Target, prefoldin subunit alpha from Sulfuracidifex: MADQNREMQVSLEDLLAQADYLKRYIDMLQKSIADLTDSLASIESAKQFLDNINEKGDQLITVDRKGFLLIKGEVKDNSKVTLNIGLGYYAEVSPDHAKKFLDSRKDEVNKALQGMIAERDKAATAYYQIAEILERAQAEQPR

Starting binder, a 68-residue minibinder: MFVFKLLKNMLSKSDDPEDQEKAKKLEKGLKKAEKKQEELDNEDNPIKRFEIFSELNDIFEFMEEVVQ

Predicted complex (target, then binder):
């Protein structure tokens, strides 16, 4: 009786720890998914601008990250653009090279995003399986 | 990993010895990250996958510090 109670108590402690661990993993994955989704939107916006870089007339140019403020502007020199490579590095490249970089970056981000979504779903499935076991163990403890 | 490979290649072509050292550190980090990614791809246990994923993130943080 005492040995069975200790084994059940240790098993419950292990399941609770695993559930907590999976919850933290799911939260981290959800943050990464949000960041990657935002990056995709930014990449698409940059590509759309590059597609139209040679069009005549004024364009609306965002001043801030979220686009709360826009100004009218004309591109004076469209032979080169300054590309944010990441991690504080910038490169001055042709629009064609920038498009190639952005295409490659988009493919990498899409692949990572799909992988993280699949991973989150797997972790969530495992979490709910543990939660069901814990609920049954609680229901089997008469008062 | 795309950006770190690009930066490693750029730094490895520089004449600056400091950039050459950064490129060597990035190459080392990229090899470790590739090995950890293989471990992750072969692990089915979600708890162990999170442990490997956390180690992979540590390698990325190391490489970020190298280039900053």

The site has two patches. On one, the binder's helix 1 and the end of helix 3 meet the target's Ile85, Leu87 and Tyr89, beside a helix bearing Phe101, Arg105 and Glu108. On the other, the start of binder helix 3 lies against target helices carrying Tyr21, Leu22, Tyr25, Met28, Glu119 and Ala126. All structures and outcomes here are computed predictions, untested by experiment.

We begin with L7V/K22R/R49Y/F53E. Binder Leu7 rests on target Leu87 and Tyr89, Lys22 grazes Tyr89, Arg49 forms a salt bridge with Glu119, and Phe53 covers Tyr25, Met28 and Met116. In the prediction, this mutant seems to hurt binding badly. It has no reliable pose, but losing the salt bridge and putting a carboxylate against methionines are plausible costs. The starting design remains our reference for comparison.

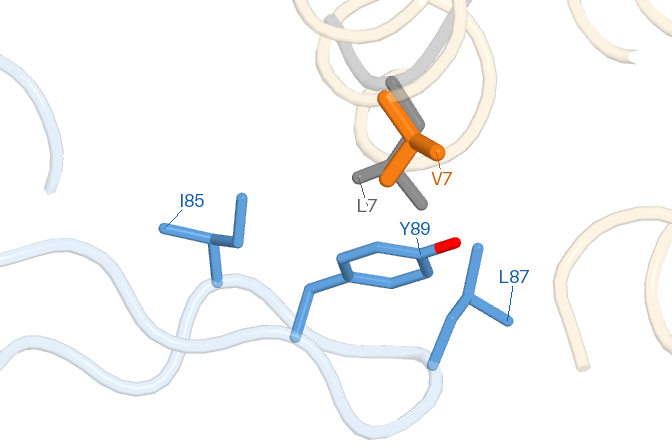
L7V beside target Ile85, Leu87 and Tyr89, with the old side chain gray, the new one orange and target residues blue. Dashes in these pictures mark polar contacts in a single prediction; some don't hold up in repeat predictions, and the text doesn't count them.

In K24R/F50Y/E64K, binder Lys24 has no lasting target contact, Phe50 lies against target Tyr21, Arg24, Tyr25 and Met28, and Glu64 touches Leu87. Predicted engagement with the target likely remains steady, so the reference stays. Tyr50 and Lys64 keep the same partners, suggesting room for a hydroxyl at 50 and a contact at 64 that depends little on charge.

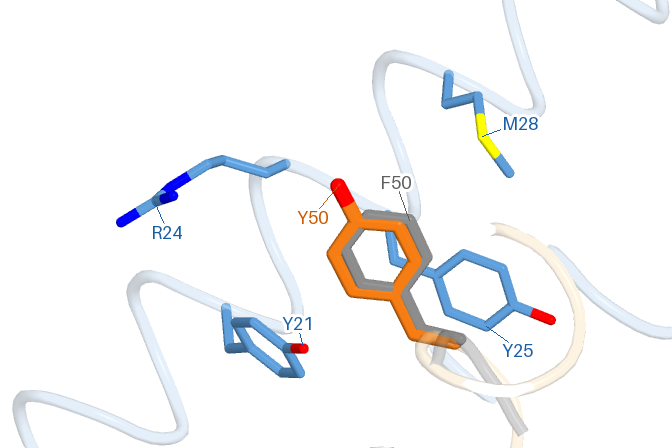
F50Y among target Tyr21, Arg24, Tyr25 and Met28.

F4I/L7I/F50L/F53L alters both patches: binder Phe4 and Leu7 touch target Leu87, while Phe50 and Phe53 share target Tyr25 and Met28. Affinity is estimated to be lower than that of the reference, and the binder cannot be placed with confidence. Every replacement is hydrophobic, so size and shape probably matter as well as greasiness.

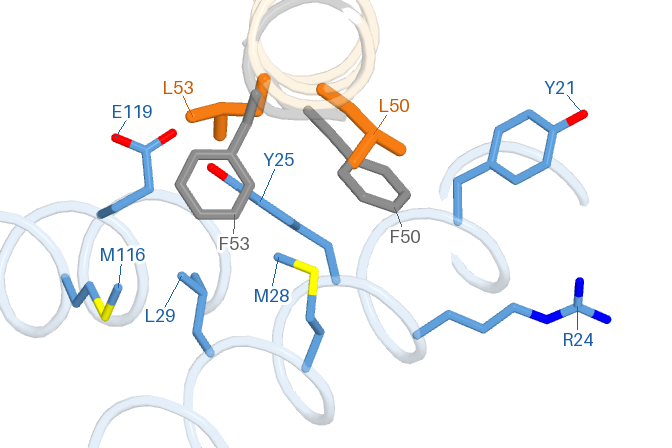
F50L/F53L near target Tyr21, Tyr25, Met28 and Met116.

Consider L11F/I47F/F50Y/F53Q. Binder Leu11 has no regular partner, Ile47 meets target Gln18, Tyr21 and Leu22, and the two phenylalanines sit on Tyr25 and Met28. The set is predicted to be detrimental to binding. No dependable pose emerges; losing the ring at 53 may cost packing, but no single mutation can be blamed.

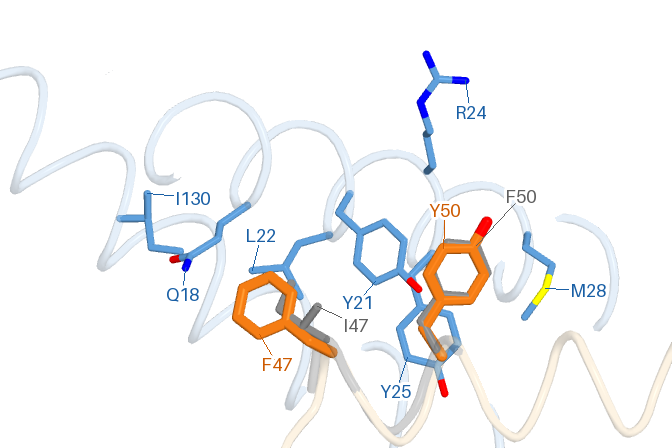
I47F/F50Y with target Gln18, Tyr21, Leu22 and Tyr25.

V3D/L7Y/E64R changes binder residues that surround target Leu87, with Val3 also reaching target Ile85 and Arg105. As modelled, it seems to hurt binding. The pose is uncertain, though a reasonable suspect is Asp3, whose charge would have to shed water to lie against isoleucine and leucine.

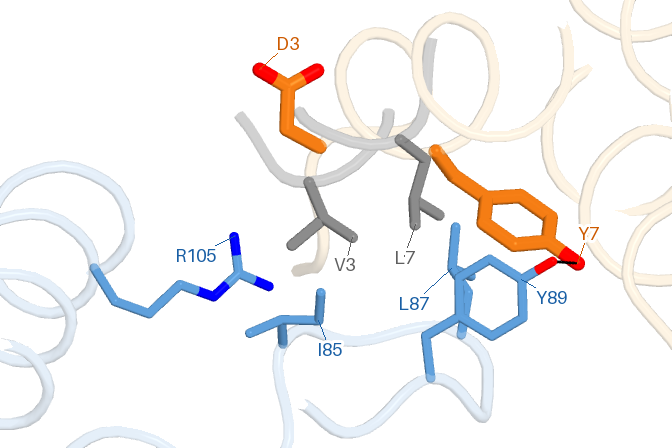
V3D/L7Y near target Ile85, Leu87, Tyr89 and Arg105.

Of the binder residues replaced in N9D/K35E/F53Q/S54L, only Phe53 consistently touches the target, at Tyr25, Met28 and Met116. Engagement is expected to hold steady, and the reference is unchanged. Gln53 keeps only Met28, Leu54 brushes target Tyr21 and Met28, and binder Val3 gains target Gly86. The ring at 53 thus appears dispensable here, perhaps because Leu54 makes up a little of the loss.

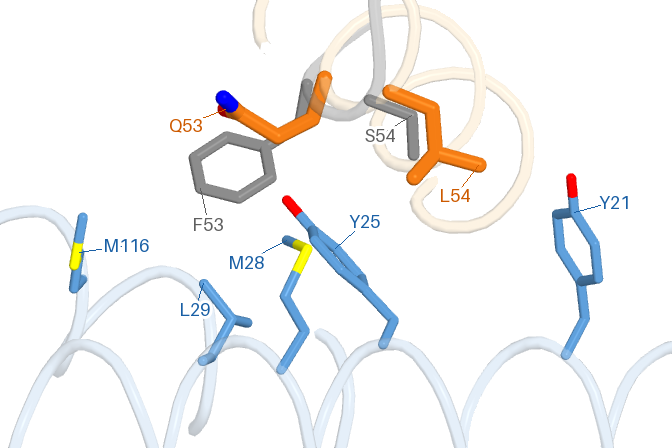
F53Q/S54L beside target Tyr21, Tyr25, Met28 and Met116.

In L11F/P46I/F50Y, binder Leu11 starts without a steady contact, Pro46 touches target Ala126, and Phe50 lies against the target's Tyr21 and Tyr25 surface. Affinity is estimated to be higher, and this mutant becomes the reference. Ile46 reaches target Leu22, Tyr25, Lys122 and Ala123, while Tyr50 keeps the old partners. Binder Phe11 and Met10 now meet target Tyr89, although binder Leu6 leaves target Phe101. The gain plausibly comes from larger nonpolar side chains, one spanning two target helices and the other reaching an aromatic ring.

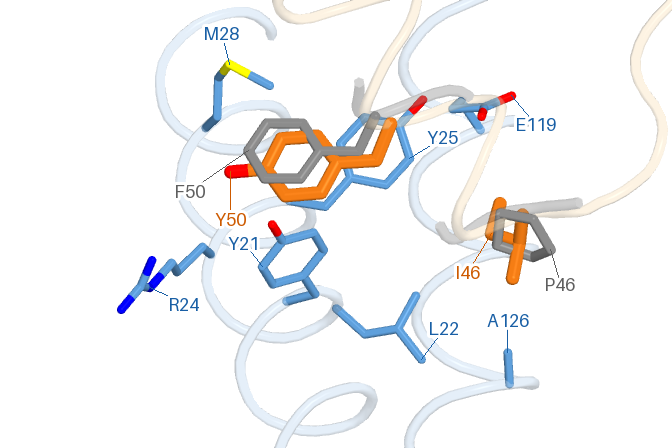
P46I/F50Y with target Tyr21, Leu22, Tyr25 and Ala126.

Next is M1V/F11V/E51D/F53P. The backbone of binder Met1 hydrogen-bonds to target Glu108, Phe11 meets Tyr89, Glu51 grazes Tyr21, and Phe53 covers Tyr25, Met28, Leu29 and Met116. Relative to the reference, the mutations are predicted to be strongly detrimental. No trustworthy pose results. Proline lacks the amide hydrogen a helix needs, so Pro53 may distort helix 3 where it faces the target.

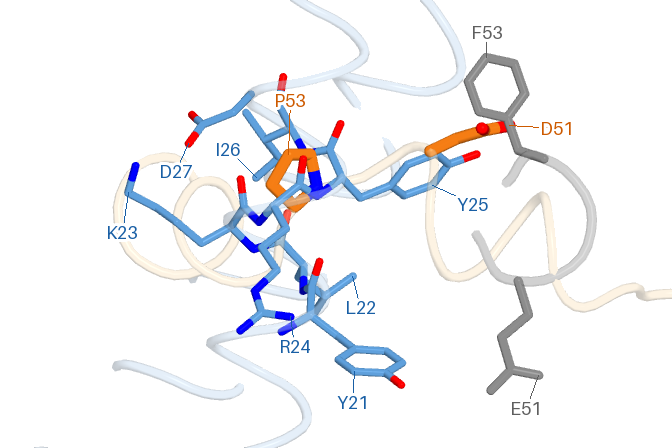
E51D/F53P laid onto the reference pose, near target Tyr21, Arg24 and Tyr25.

F4R/I46V/Y50R replaces binder Phe4, on target Leu87, along with Ile46, between the target helices, and Tyr50, on Tyr21, Arg24, Tyr25 and Met28. The computed result suggests that it hurts binding. Arg4 still touches Leu87, but Val46 gives up target Leu22 and Tyr25 while gaining Ala126, and Arg50 loses Arg24 and Met28. Thinner coverage of the target's Tyr25 helix is the likely cost.

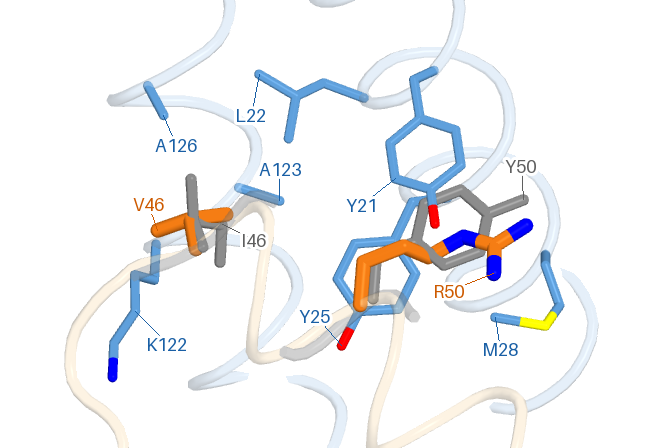
I46V/Y50R among target Tyr21, Leu22, Tyr25, Lys122 and Ala123.

In V3P/L6Q/F11Y/E51V, binder Val3 lies on target Ile85, Gly86 and Leu87, Leu6 on Ile85 and Phe11 on Tyr89, while Glu51 skims Tyr21. Modelled engagement likely fades. Pro3 hardly reaches Ile85, Gln6 has no lasting partner, and Val51 remains marginal. Binder Phe2 shifts from target Phe101 toward Leu87, which binder Glu64 releases. New hydrogen bonds, from Tyr11 to target Tyr89 and from the binder's Met1 backbone to target Arg105, apparently cannot repay the lost nonpolar packing.

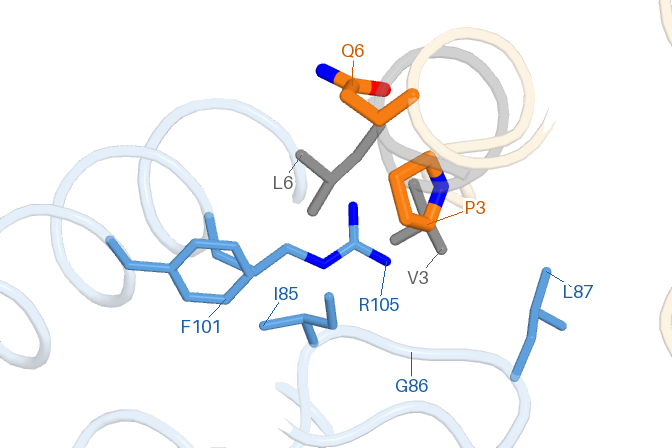
V3P/L6Q beside target Ile85, Gly86, Leu87 and Phe101.

K5R/I47F/F53Q/S54L changes binder Ile47, on target Gln18, Tyr21 and Leu22, and Phe53, on Tyr25, Met28, Leu29 and Met116; binder Lys5 and Ser54 have no regular partners. Estimated affinity is higher, making this the new reference. Phe47 keeps the same neighbours, Gln53 retains Tyr25 and Met28, Leu54 grazes Met28, and Arg5 stays free. These contacts do not readily explain the gain, though a ring at 47 may cover its neighbours more fully. Notice that the binder now contains all of L11F/I47F/F50Y/F53Q, which fared worse on the starting design. The surrounding sequence evidently matters.

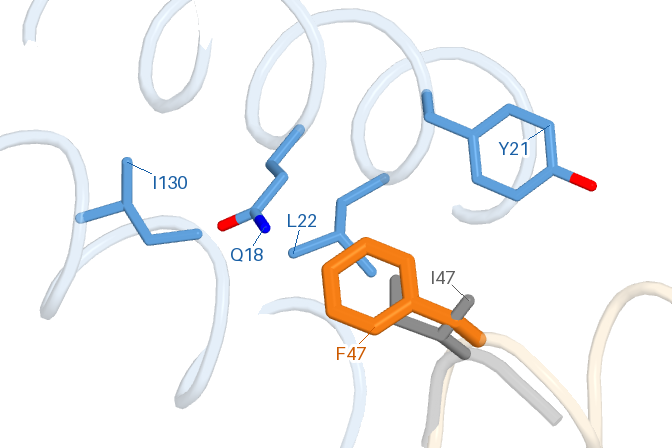
I47F with target Gln18, Tyr21, Leu22 and Ile130.

With F4E/L6I/F60K, binder Phe4 starts on target Leu87, Leu6 on Ile85 and, in this reference, Phe101, and Phe60 without a steady contact. The set is predicted to be beneficial for binding and is carried forward as the reference. Glu4 still touches Leu87, Ile6 keeps only Phe101, and binder Phe2 loses its backbone hydrogen bond to target Glu108. The contacts leave the improvement unexplained. Exchanging two possibly exposed rings for charged side chains may simply suit the binder's own surface.

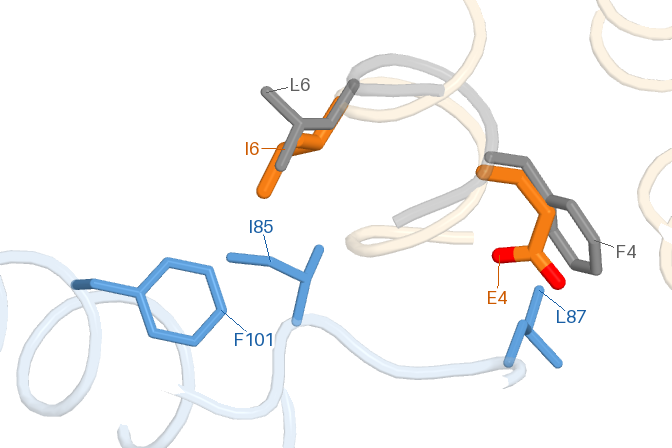
F4E/L6I near target Ile85, Leu87 and Phe101.

E4L/F11I/I46T acts on binder Glu4, at target Leu87, Phe11, at Tyr89, and Ile46, at Leu22, Tyr25, Lys122 and Ala123. In the prediction, it seems to hurt binding severely. Leu4 holds Leu87, but Ile11 only brushes Tyr89, and binder Val67 stops packing there too. Thr46 loses Leu22 and Lys122. Smaller side chains probably loosen both patches, even though binder Phe2 regains its bond to target Glu108 and binder Glu51 settles against target Tyr21.

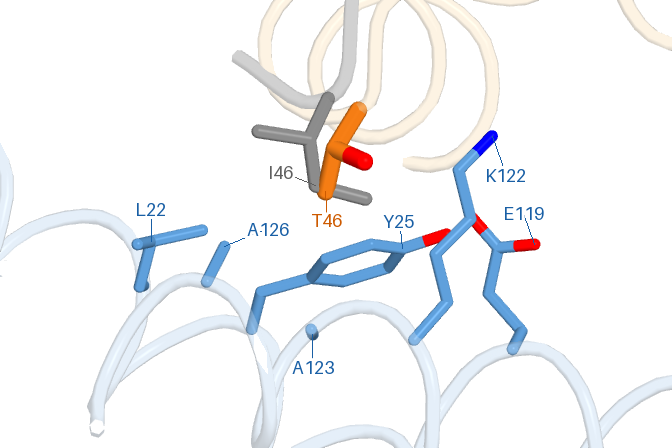
I46T among target Leu22, Tyr25, Lys122 and Ala123.

Now take V3K/F47E/Y50E. Binder Val3 covers target Ile85 through Leu87, while Phe47 and Tyr50 share target Tyr21 and its neighbours. Engagement is expected to fade sharply, and no convincing pose is found. Each mutation puts a charge on a largely nonpolar surface, where the cost of stripping away its water probably goes unrepaid.

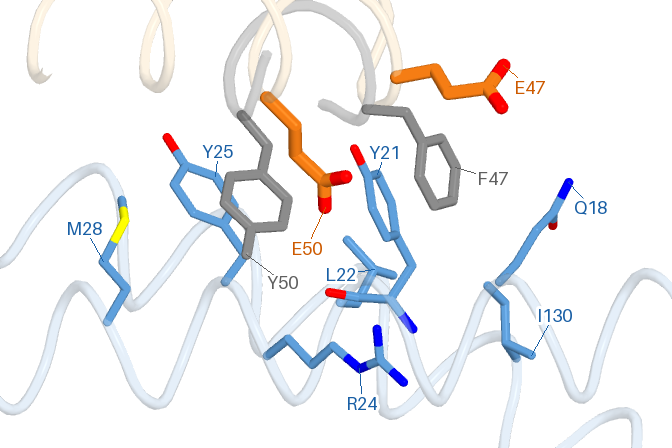
F47E/Y50E laid onto the reference pose, with target Tyr21, Leu22, Arg24 and Tyr25.

In F2M/F11M/Y50F, binder Phe2 lies along target Phe101, Ser104, Arg105 and Glu108, Phe11 meets Tyr89, and Tyr50 sits by Tyr21 and Tyr25. Affinity is estimated to be close to that of the reference, which we keep. Met11 and Phe50 preserve their partners. Met2 trades packing on Glu108 for a backbone hydrogen bond, and binder Met1 bonds there too. Long, flexible methionine seems able to stand in for these rings, and the hydroxyl at 50 again looks optional.

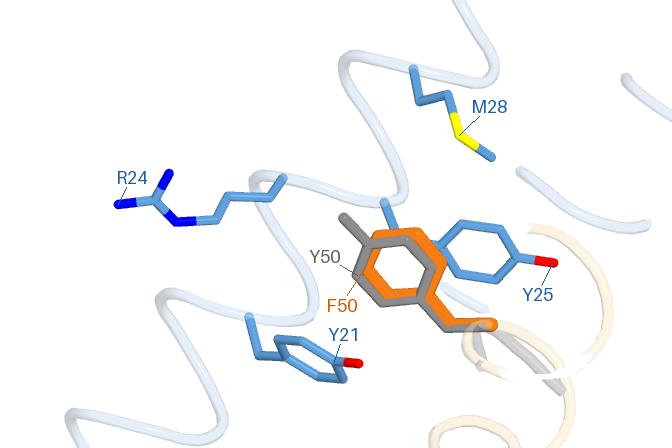
Y50F beside target Tyr21, Arg24, Tyr25 and Met28.

R49K/Y50Q/E51D/L54M stays within binder helix 3. Arg49 pairs with target Glu119 near Lys122, Tyr50 covers Tyr21, Arg24, Tyr25 and Met28, and binder Glu51 and Leu54 make only glancing contacts. These mutations are predicted to be highly detrimental to binding, and the pose is unresolved. Losing the ring at 50 is the most drastic chemical change and a likely cause, although lysine may also reproduce the salt bridge poorly.

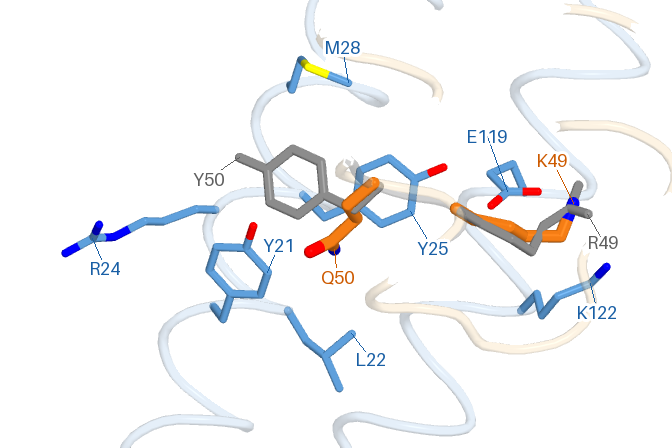
R49K/Y50Q laid onto the reference pose, near target Tyr21, Tyr25, Glu119 and Lys122.

In F2Y/V3Y/Y50E/Q53F, binder Phe2 rests on the target's Phe101 helix, Val3 on Ile85 through Leu87, and both Tyr50 and Gln53 on Tyr25 and Met28. Predicted engagement likely falls steeply. Yet much is gained: Tyr2 hydrogen-bonds to target Ser104, Tyr3 to target Arg105, and Phe53 reaches target Leu29 and Met116. Glu50, however, keeps only Tyr25, which binder Ile46 releases. Added contacts apparently cannot offset a charge in place of the ring at 50, though that mutation is not tested alone.

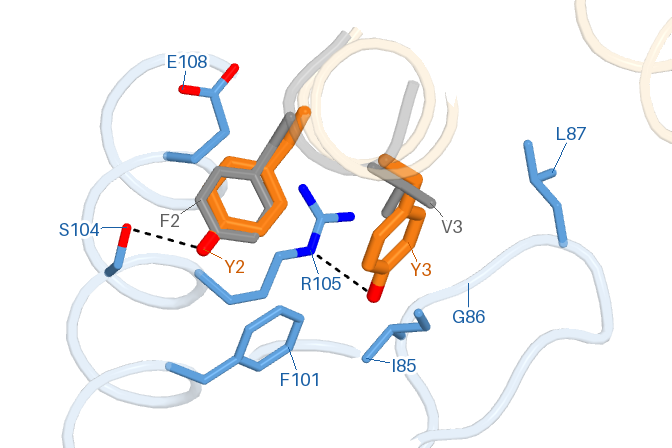
F2Y/V3Y with target Ile85, Leu87, Phe101, Ser104 and Arg105.

The best design overall combines L11F/P46I/F50Y, K5R/I47F/F53Q/S54L and F4E/L6I/F60K. It has a confidently modelled interface and is predicted to bind far better than the starting design.

Its sequence: MFVERILKNMFSKSDDPEDQEKAKKLEKGLKKAEKKQEELDNEDNIFKRYEIQLELNDIKEFMEEVVQ

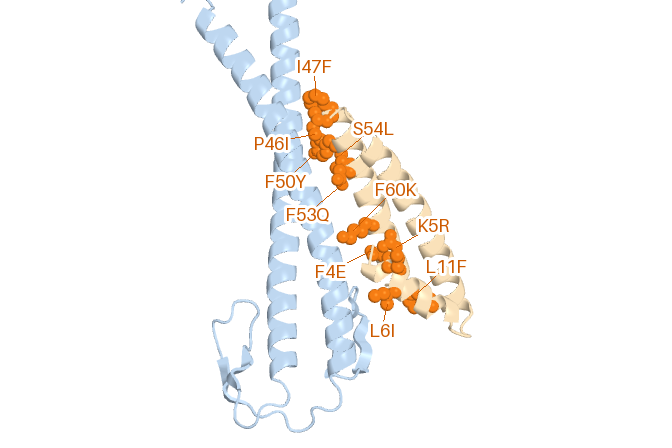
The final complex, with the target pale blue, the binder pale orange and side chains that differ from the start as orange spheres.

What does this target want? The predictions favor well-fitted nonpolar packing on both patches, although mutations always come in groups, so individual roles are inferred. On binder helix 3, they favor phenylalanine or tyrosine at 50, against target Tyr21, Arg24, Tyr25 and Met28. Around that ring, they favor isoleucine at 46 to span the target helices, a large hydrophobe at 47 on target Tyr21 and Leu22, and arginine at 49 to pair with target Glu119. Position 53 can be phenylalanine or, alongside Leu54, glutamine.

On the other patch, the favored binder lays Val3, Leu7 and Val67 over the target's stretch from Ile85 to Tyr89 and keeps position 6 aliphatic. Phenylalanine or methionine at 2 and 11 reaches target Phe101 and Tyr89, respectively. Charge is tolerated at binder positions 4, 60 and 64.

The predictions disfavor mutants that remove the ring at 50, put a charge at 3 or 47, shrink the side chains at 11 or 46, or introduce proline at 3 or 53. Nor do they reward extra hydrogen bonds that come at the expense of this packing.